The binder, a nanobody, covers a mixed surface of helices, loops and an exposed strand on an archaeal ArsR family transcriptional regulator. Greasy side chains lie there among charged ones, and the strand offers backbone groups for hydrogen bonding.

Target sequence: MATTFLEVVGDAPIFRVLDFLTVNEDFDYSMTDIAKFSEIGYSTLKLFWPTLEKENIVVIVRTVGKAKMYRLNDKNLVVKKFKEFYWTLTKNRIHIEKVKKSGFGISKGLASFAKKDKFKG

Starting nanobody: EVQLVESGGGVVQPGRSLRLSCAASGFTVSDYSMHWVRQAPGKGLEWIGNIFRDGSTLYNPSLKSLVTISRDDSTNTLYLQMNSLRAEDTAIYYCARGAWVTKGGDISLAADSWGKGTLVTVSS

Residues are numbered sequentially along each chain, not by an antibody scheme. All structures here are computed, and every verdict on binding comes from a prediction about the interface rather than a measurement. Each mutant is made from, and compared with, the incumbent, meaning the best design so far.

## Mutant 1: S33D and L58F

With S33D in CDR1 and L58F in CDR2, predicted affinity decreases sharply. Binder S33 hydrogen bonds to target D26, while binder L58 rests against target W87 and K91. The mutant cannot be placed reliably, so its contacts are unknown. An aspartate facing target D26 plausibly brings repulsion, though the bulkier phenylalanine may also contribute.

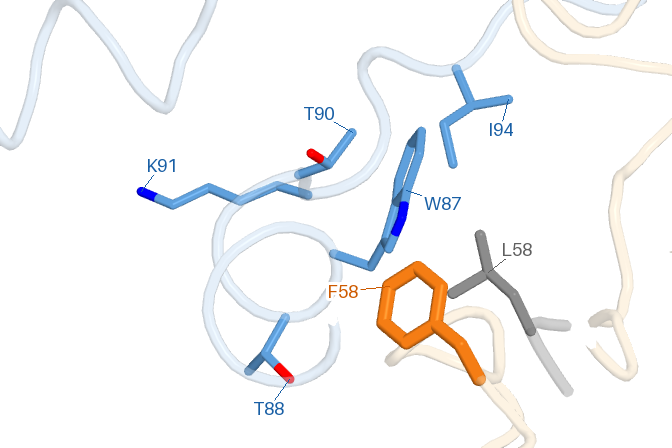
Binder swap L58F near target W87 and K91, with the old side chain gray, the new one orange and target residues blue. In every panel, a dashed line is a polar contact in that particular model; a bond that most other predictions lack is treated as absent in the text.

## Mutant 2: Y32K and S108H

Y32K in CDR1 and S108H in CDR3 leave predicted affinity about the same. Binder position 32 only grazes the target as either tyrosine or lysine, and position 108 trades contact with target E97 for H95. The framework picks up target I96 and K98, with no evident net benefit. Neither swap is kept.

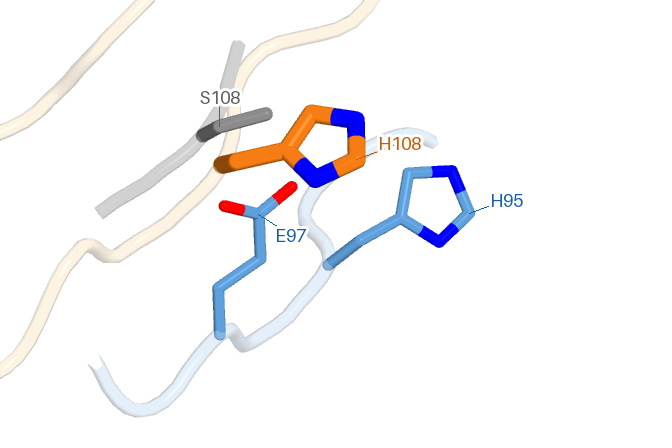
Binder swap S108H with target H95 and E97.

## Mutant 3: V101I and K103M

The CDR3 swaps V101I and K103M give a comparable predicted binder, and the incumbent stays. Binder position 101 leaves target A114 and merely brushes V23 and N24, while methionine gives up the lysine's salt bridge to target E97. Either that bridge matters little, or new contacts elsewhere in CDR3, with target V23 and I106, compensate.

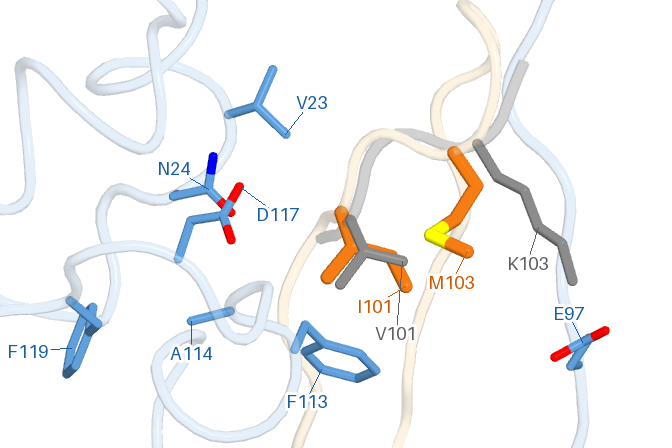
Binder swaps V101I and K103M among target residues including V23, N24, E97 and A114.

## Mutant 4: R53G and I107L

Combining R53G in CDR2 with I107L in CDR3 makes a far poorer predicted binder. Binder R53 forms a salt bridge with target D74 and hydrogen bonds to the E25 backbone. Binder I107 leans on target W87 and pairs its backbone with H95. No dependable arrangement emerges for the mutant. Removing the arginine side chain is a likely cost, but leucine's different branching could matter too.

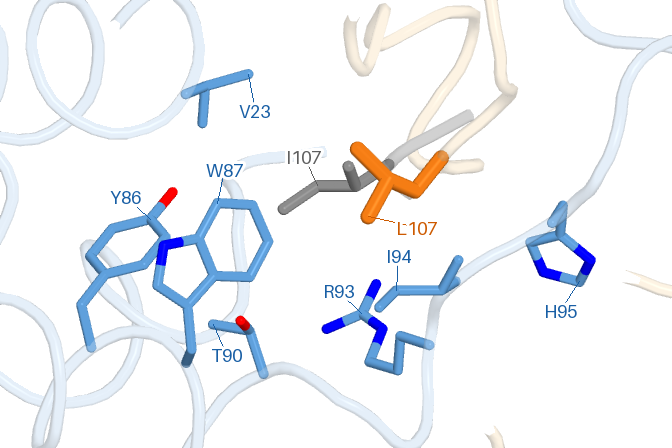
Binder swap I107L, laid onto the incumbent's pose, near target V23, W87, I94 and H95.

## Mutant 5: S33R and A111F

The mutant carrying S33R in CDR1 and A111F in CDR3 is expected to be a much weaker binder. Arginine might seem a natural partner for target D26, but it is far longer than the serine that bonds there. Binder A111 has no consistent target contact, and a ring might disturb its loop. Crowding remains a guess, since the mutant's placement is uncertain.

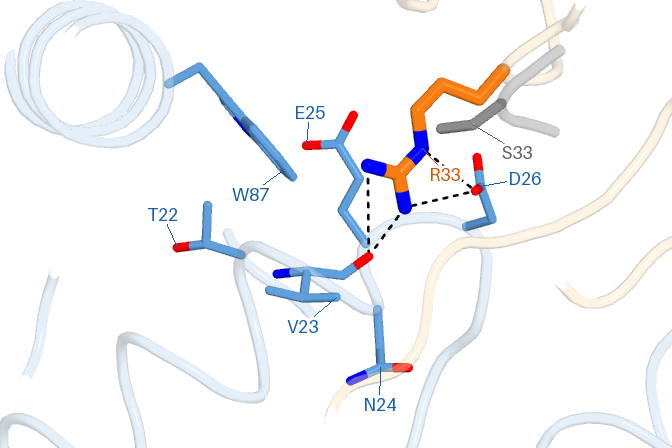
Binder swap S33R near target N24, E25 and D26.

## Mutant 6: F52Y and D112G

Predicted affinity decreases with F52Y in CDR2 and D112G in CDR3. Binder F52 lies against target E25 and W87, and binder D112 against target G105. The added hydroxyl may fit poorly, or glycine may loosen CDR3, but there is no trustworthy model of the mutant complex to decide between them.

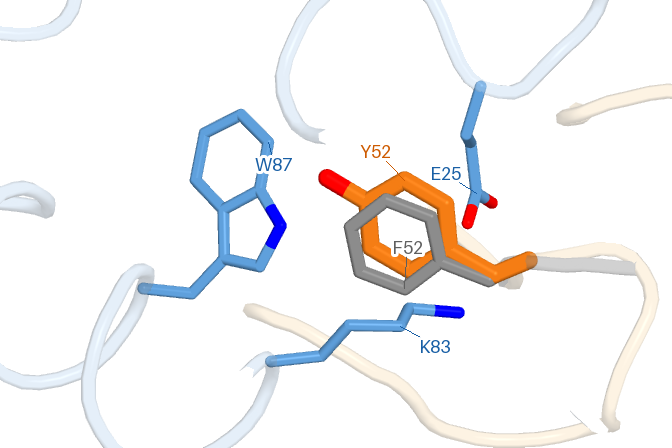
Binder swap F52Y, laid onto the incumbent's pose, with target E25, K83 and W87.

## Mutant 7: T102L and D106Y

The CDR3 swaps T102L and D106Y give a better predicted binder, which becomes the incumbent. Where threonine only skims target T3 and V23, leucine settles against both and D19, and its backbone hydrogen bonds to target N24. Binder I107 also reaches target V23. Binder Y106 stays against target H95 but loses the aspartate's hydrogen bond to it and salt bridge to R93. Fuller nonpolar packing probably outweighs those losses, though neither swap can be credited alone.

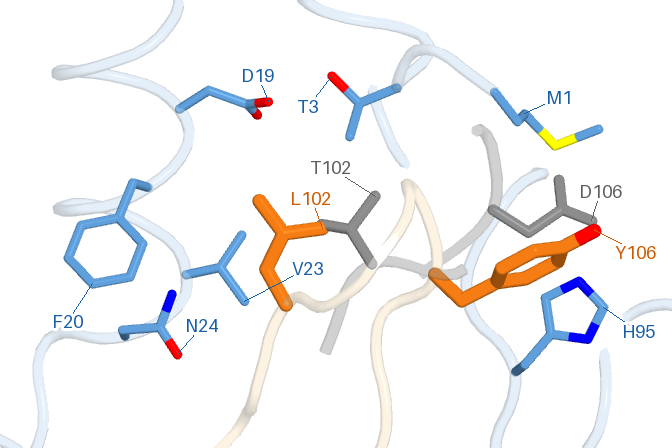
Binder swaps T102L and D106Y with target T3, D19, V23, N24 and H95.

## Mutant 8: S56D and L102F

S56D in CDR2 with L102F in CDR3 brings a large decrease in predicted affinity. Binder S56 is at the edge of contact with target K83, where an acid might look helpful. The phenylalanine may be too broad for leucine's place among target T3, D19 and V23, but the mutant finds no convincing placement, and either swap could be responsible.

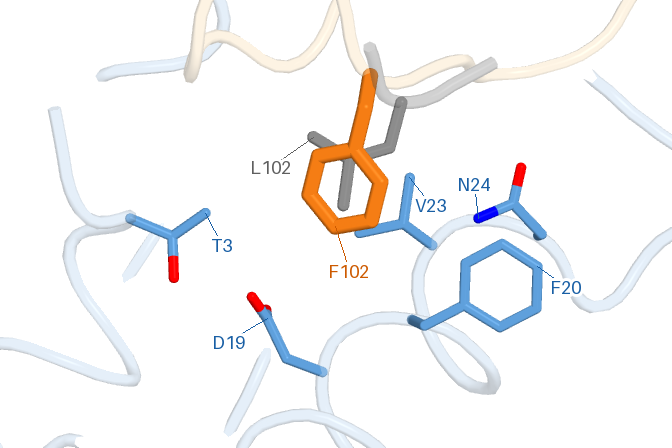
Binder swap L102F near target T3, D19, F20 and V23.

## Mutant 9: D31Q and W100F

With D31Q in CDR1 and W100F in CDR3, predicted affinity increases, and both swaps are carried forward. Glutamine lightly touches target K108 and L110, whereas aspartate had no lasting partner. The smaller ring at binder position 100 keeps target V23, W87 and I94 but releases I96. The nanobody shifts, bringing its framework W47 onto target I94 and its W114 onto target I96. A trimmer ring may allow this seating, although its effect is not separated from the glutamine's.

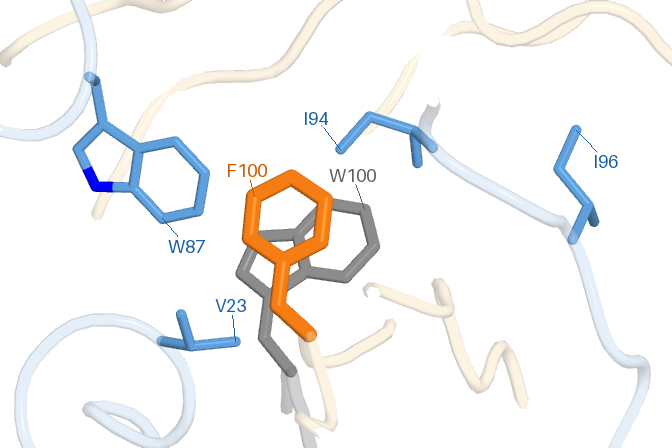
Binder swap W100F with target V23, W87, I94 and I96.

## Mutant 10: Y32F and D54L

Y32F in CDR1 and D54L in CDR2 produce a poorer predicted binder. Binder position 32 loses target L110, and leucine cannot replace the aspartate's salt bridges to target K80 and K83. As the nanobody moves, its V37 and L45 slide from target I96 to V99, and its F100 leaves target I94. Lost charge pairing is a reasonable explanation, with the missing tyrosine hydroxyl a possible contributor.

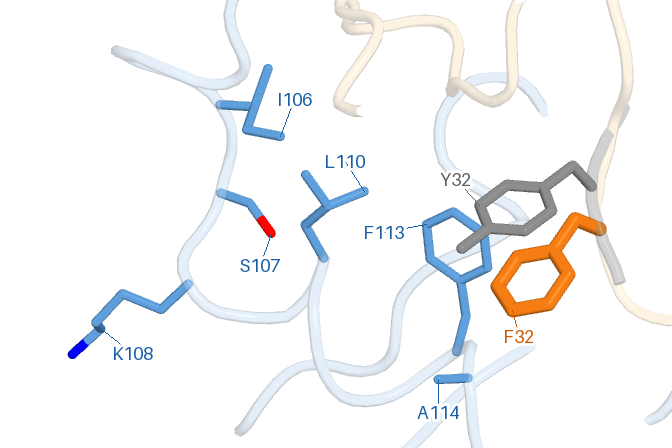
Binder swap Y32F near target I106, K108 and L110.

## Mutant 11: L109D and D112Q

After L109D and D112Q, both in CDR3, the design is expected to be a far weaker binder. Binder L109 pairs its backbone with target H95 and E97 and lays its side chain on I96, while binder D112 now meets target F104. The mutant's contacts cannot be assigned, but putting a charge against the greasy target I96 would probably be costly.

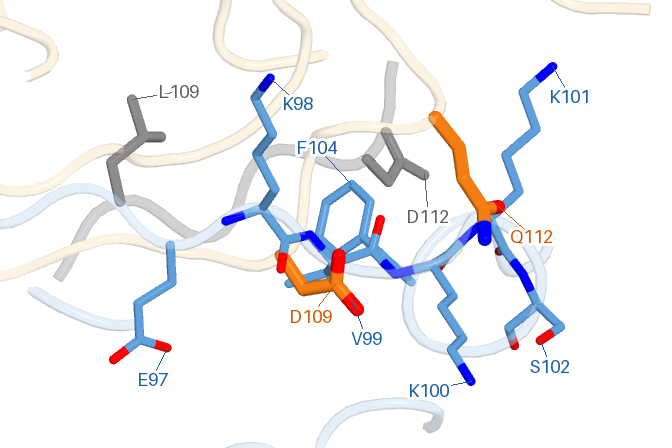
Binder swaps L109D and D112Q, laid onto the incumbent's pose, near target E97, V99, K101 and F104.

## Mutant 12: L102Y and L109M

Predicted affinity decreases steeply with the CDR3 swaps L102Y and L109M. Tyrosine keeps target T3 and V23 and hydrogen bonds to D19, but the backbone bond to target N24 disappears. Methionine meets target V99 instead of I96, and its backbone no longer pairs with H95 and E97. In the shifted complex, binder V37 and L45 also leave target I96. A new hydrogen bond apparently cannot repay the disrupted strand pairing.

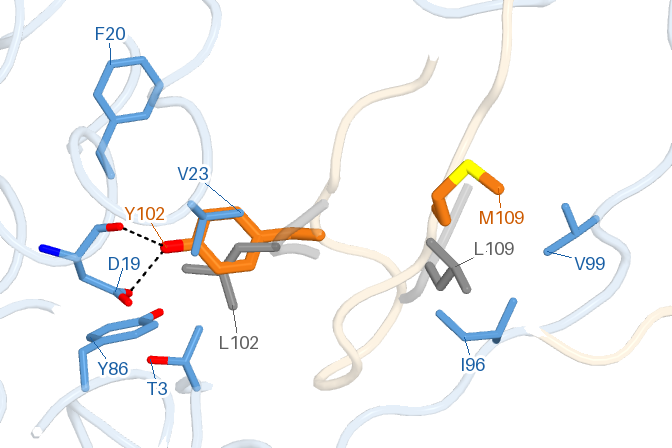
Binder swaps L102Y and L109M with target T3, D19, V23, I96 and V99.

## Mutant 13: S56N and G104T

S56N in CDR2 and G104T in CDR3 make a much poorer predicted binder. Binder position 56 loses its faint touch on target K83, position 104 still grazes target M1, and binder S108 comes off target E97. These small changes do not explain so large a drop. Glycine may permit a loop shape that threonine resists.

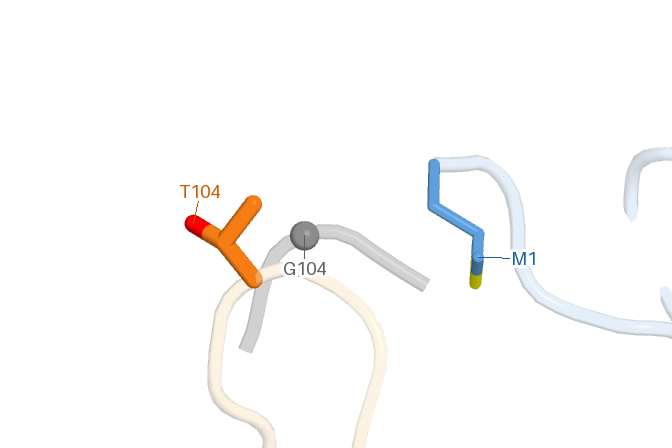
Binder swap G104T beside target M1.

## Mutant 14: L102H and I107Q

With L102H and I107Q in CDR3, a much weaker binder is expected. In the incumbent, L102 and I107 both touch target V23, and I107 also nestles against target W87, N92 and I94. Polar replacements would plausibly shed water without finding good partners on this largely greasy surface, though the modelled complex is too uncertain to show it.

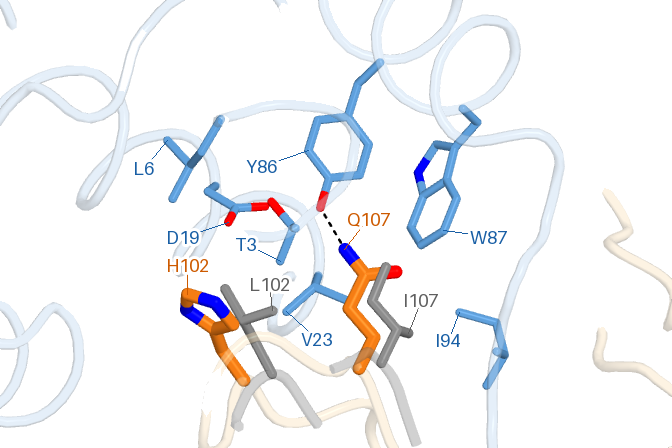
Binder swaps I107Q and L102H with target T3, D19, V23, W87 and I94.

## Mutant 15: Q31D and L102V

Q31D, restoring the original CDR1 residue, and L102V in CDR3 greatly decrease predicted affinity. Aspartate again lacks a stable partner. Valine retains target T3 and V23 but loses D19 and the backbone bond to N24. The nanobody shifts, separating its F100 from target V23, its L109 from target E97 and its W114 from target I96. Valine may be too short, although the reversion could share the blame.

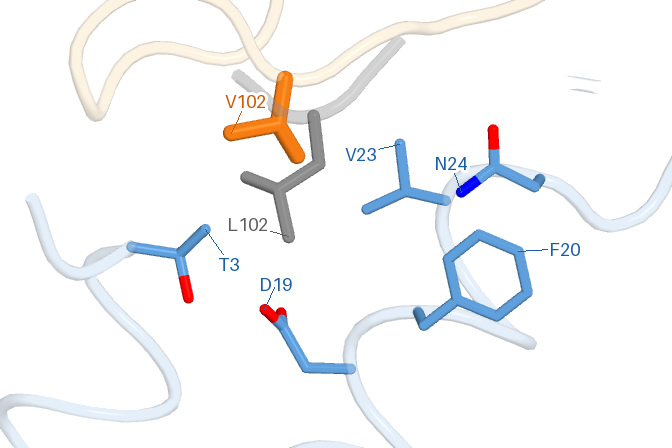
Binder swap L102V with target T3, D19, V23 and N24.

## Mutant 16: I107Y and L109N

The CDR3 pair I107Y and L109N yields a far poorer predicted binder. Both original residues bond to the target backbone at H95, with their side chains against target I94 and I96 respectively. No reliable pose is available for the mutant, but tyrosine may be too bulky and asparagine too polar for these places.

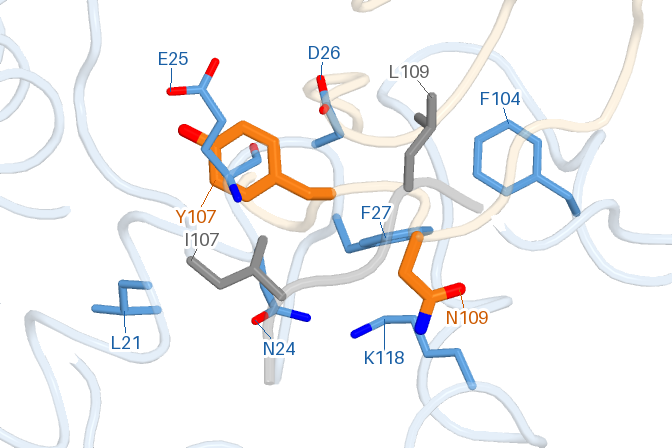
Binder swaps I107Y and L109N, laid onto the incumbent's pose, with target N24, E25, D26, F27 and F104.

## What the predictions favor

The best design overall is mutant 9: EVQLVESGGGVVQPGRSLRLSCAASGFTVSQYSMHWVRQAPGKGLEWIGNIFRDGSTLYNPSLKSLVTISRDDSTNTLYLQMNSLRAEDTAIYYCARGAFVLKGGYISLAADSWGKGTLVTVSS

It carries D31Q, W100F, T102L and D106Y and is a far better predicted binder than the start, although confidence in its modelled interface is only moderate.

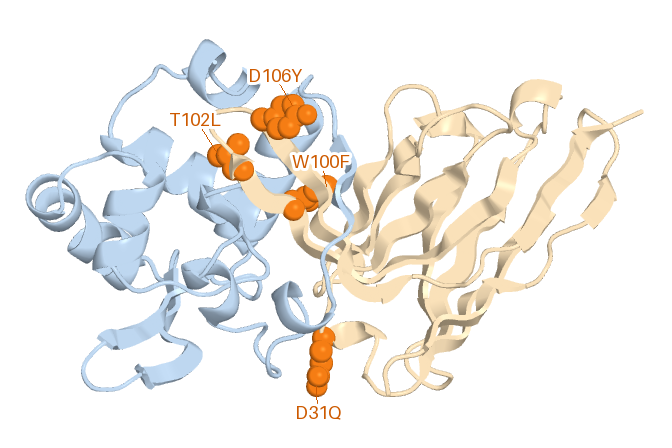
The whole final complex, with the target pale blue, the binder pale orange and side chains that differ from the start as orange spheres.

Because the swaps come in pairs, preferences at single positions are inferences. Above all, the predictions favor a CDR3 that runs along the target strand, with the backbones of binder I107, L109 and A111 bonding to the stretch from target H95 to V99. Nonpolar side chains surround this pairing: binder F100 and I107 cover target V23, W87 and I94, while binder L109 and framework V37, L45, W47 and W114 gather around target I96. At binder position 102, facing target T3, D19 and V23, designs with leucine outperform those with shorter or ring-bearing residues, and tyrosine at 106 is accommodated against target H95.

Around that core, the predictions favor keeping matched polar partners: a small hydrogen-bonding serine at binder 33 for target D26, arginine at 53 for target D26 and D74, and an acid at 54 for target K80 and K83. Binder positions 101, 103 and 108 appear more tolerant. The changes to avoid are polar or bulky residues at binder 107 and 109, charge at 33, loss of charge at 53 or 54, and possibly any replacement of glycine at 104. Even the conservative I107L and L109M occur only in much poorer predicted binders, suggesting that shape matters here as well as greasiness.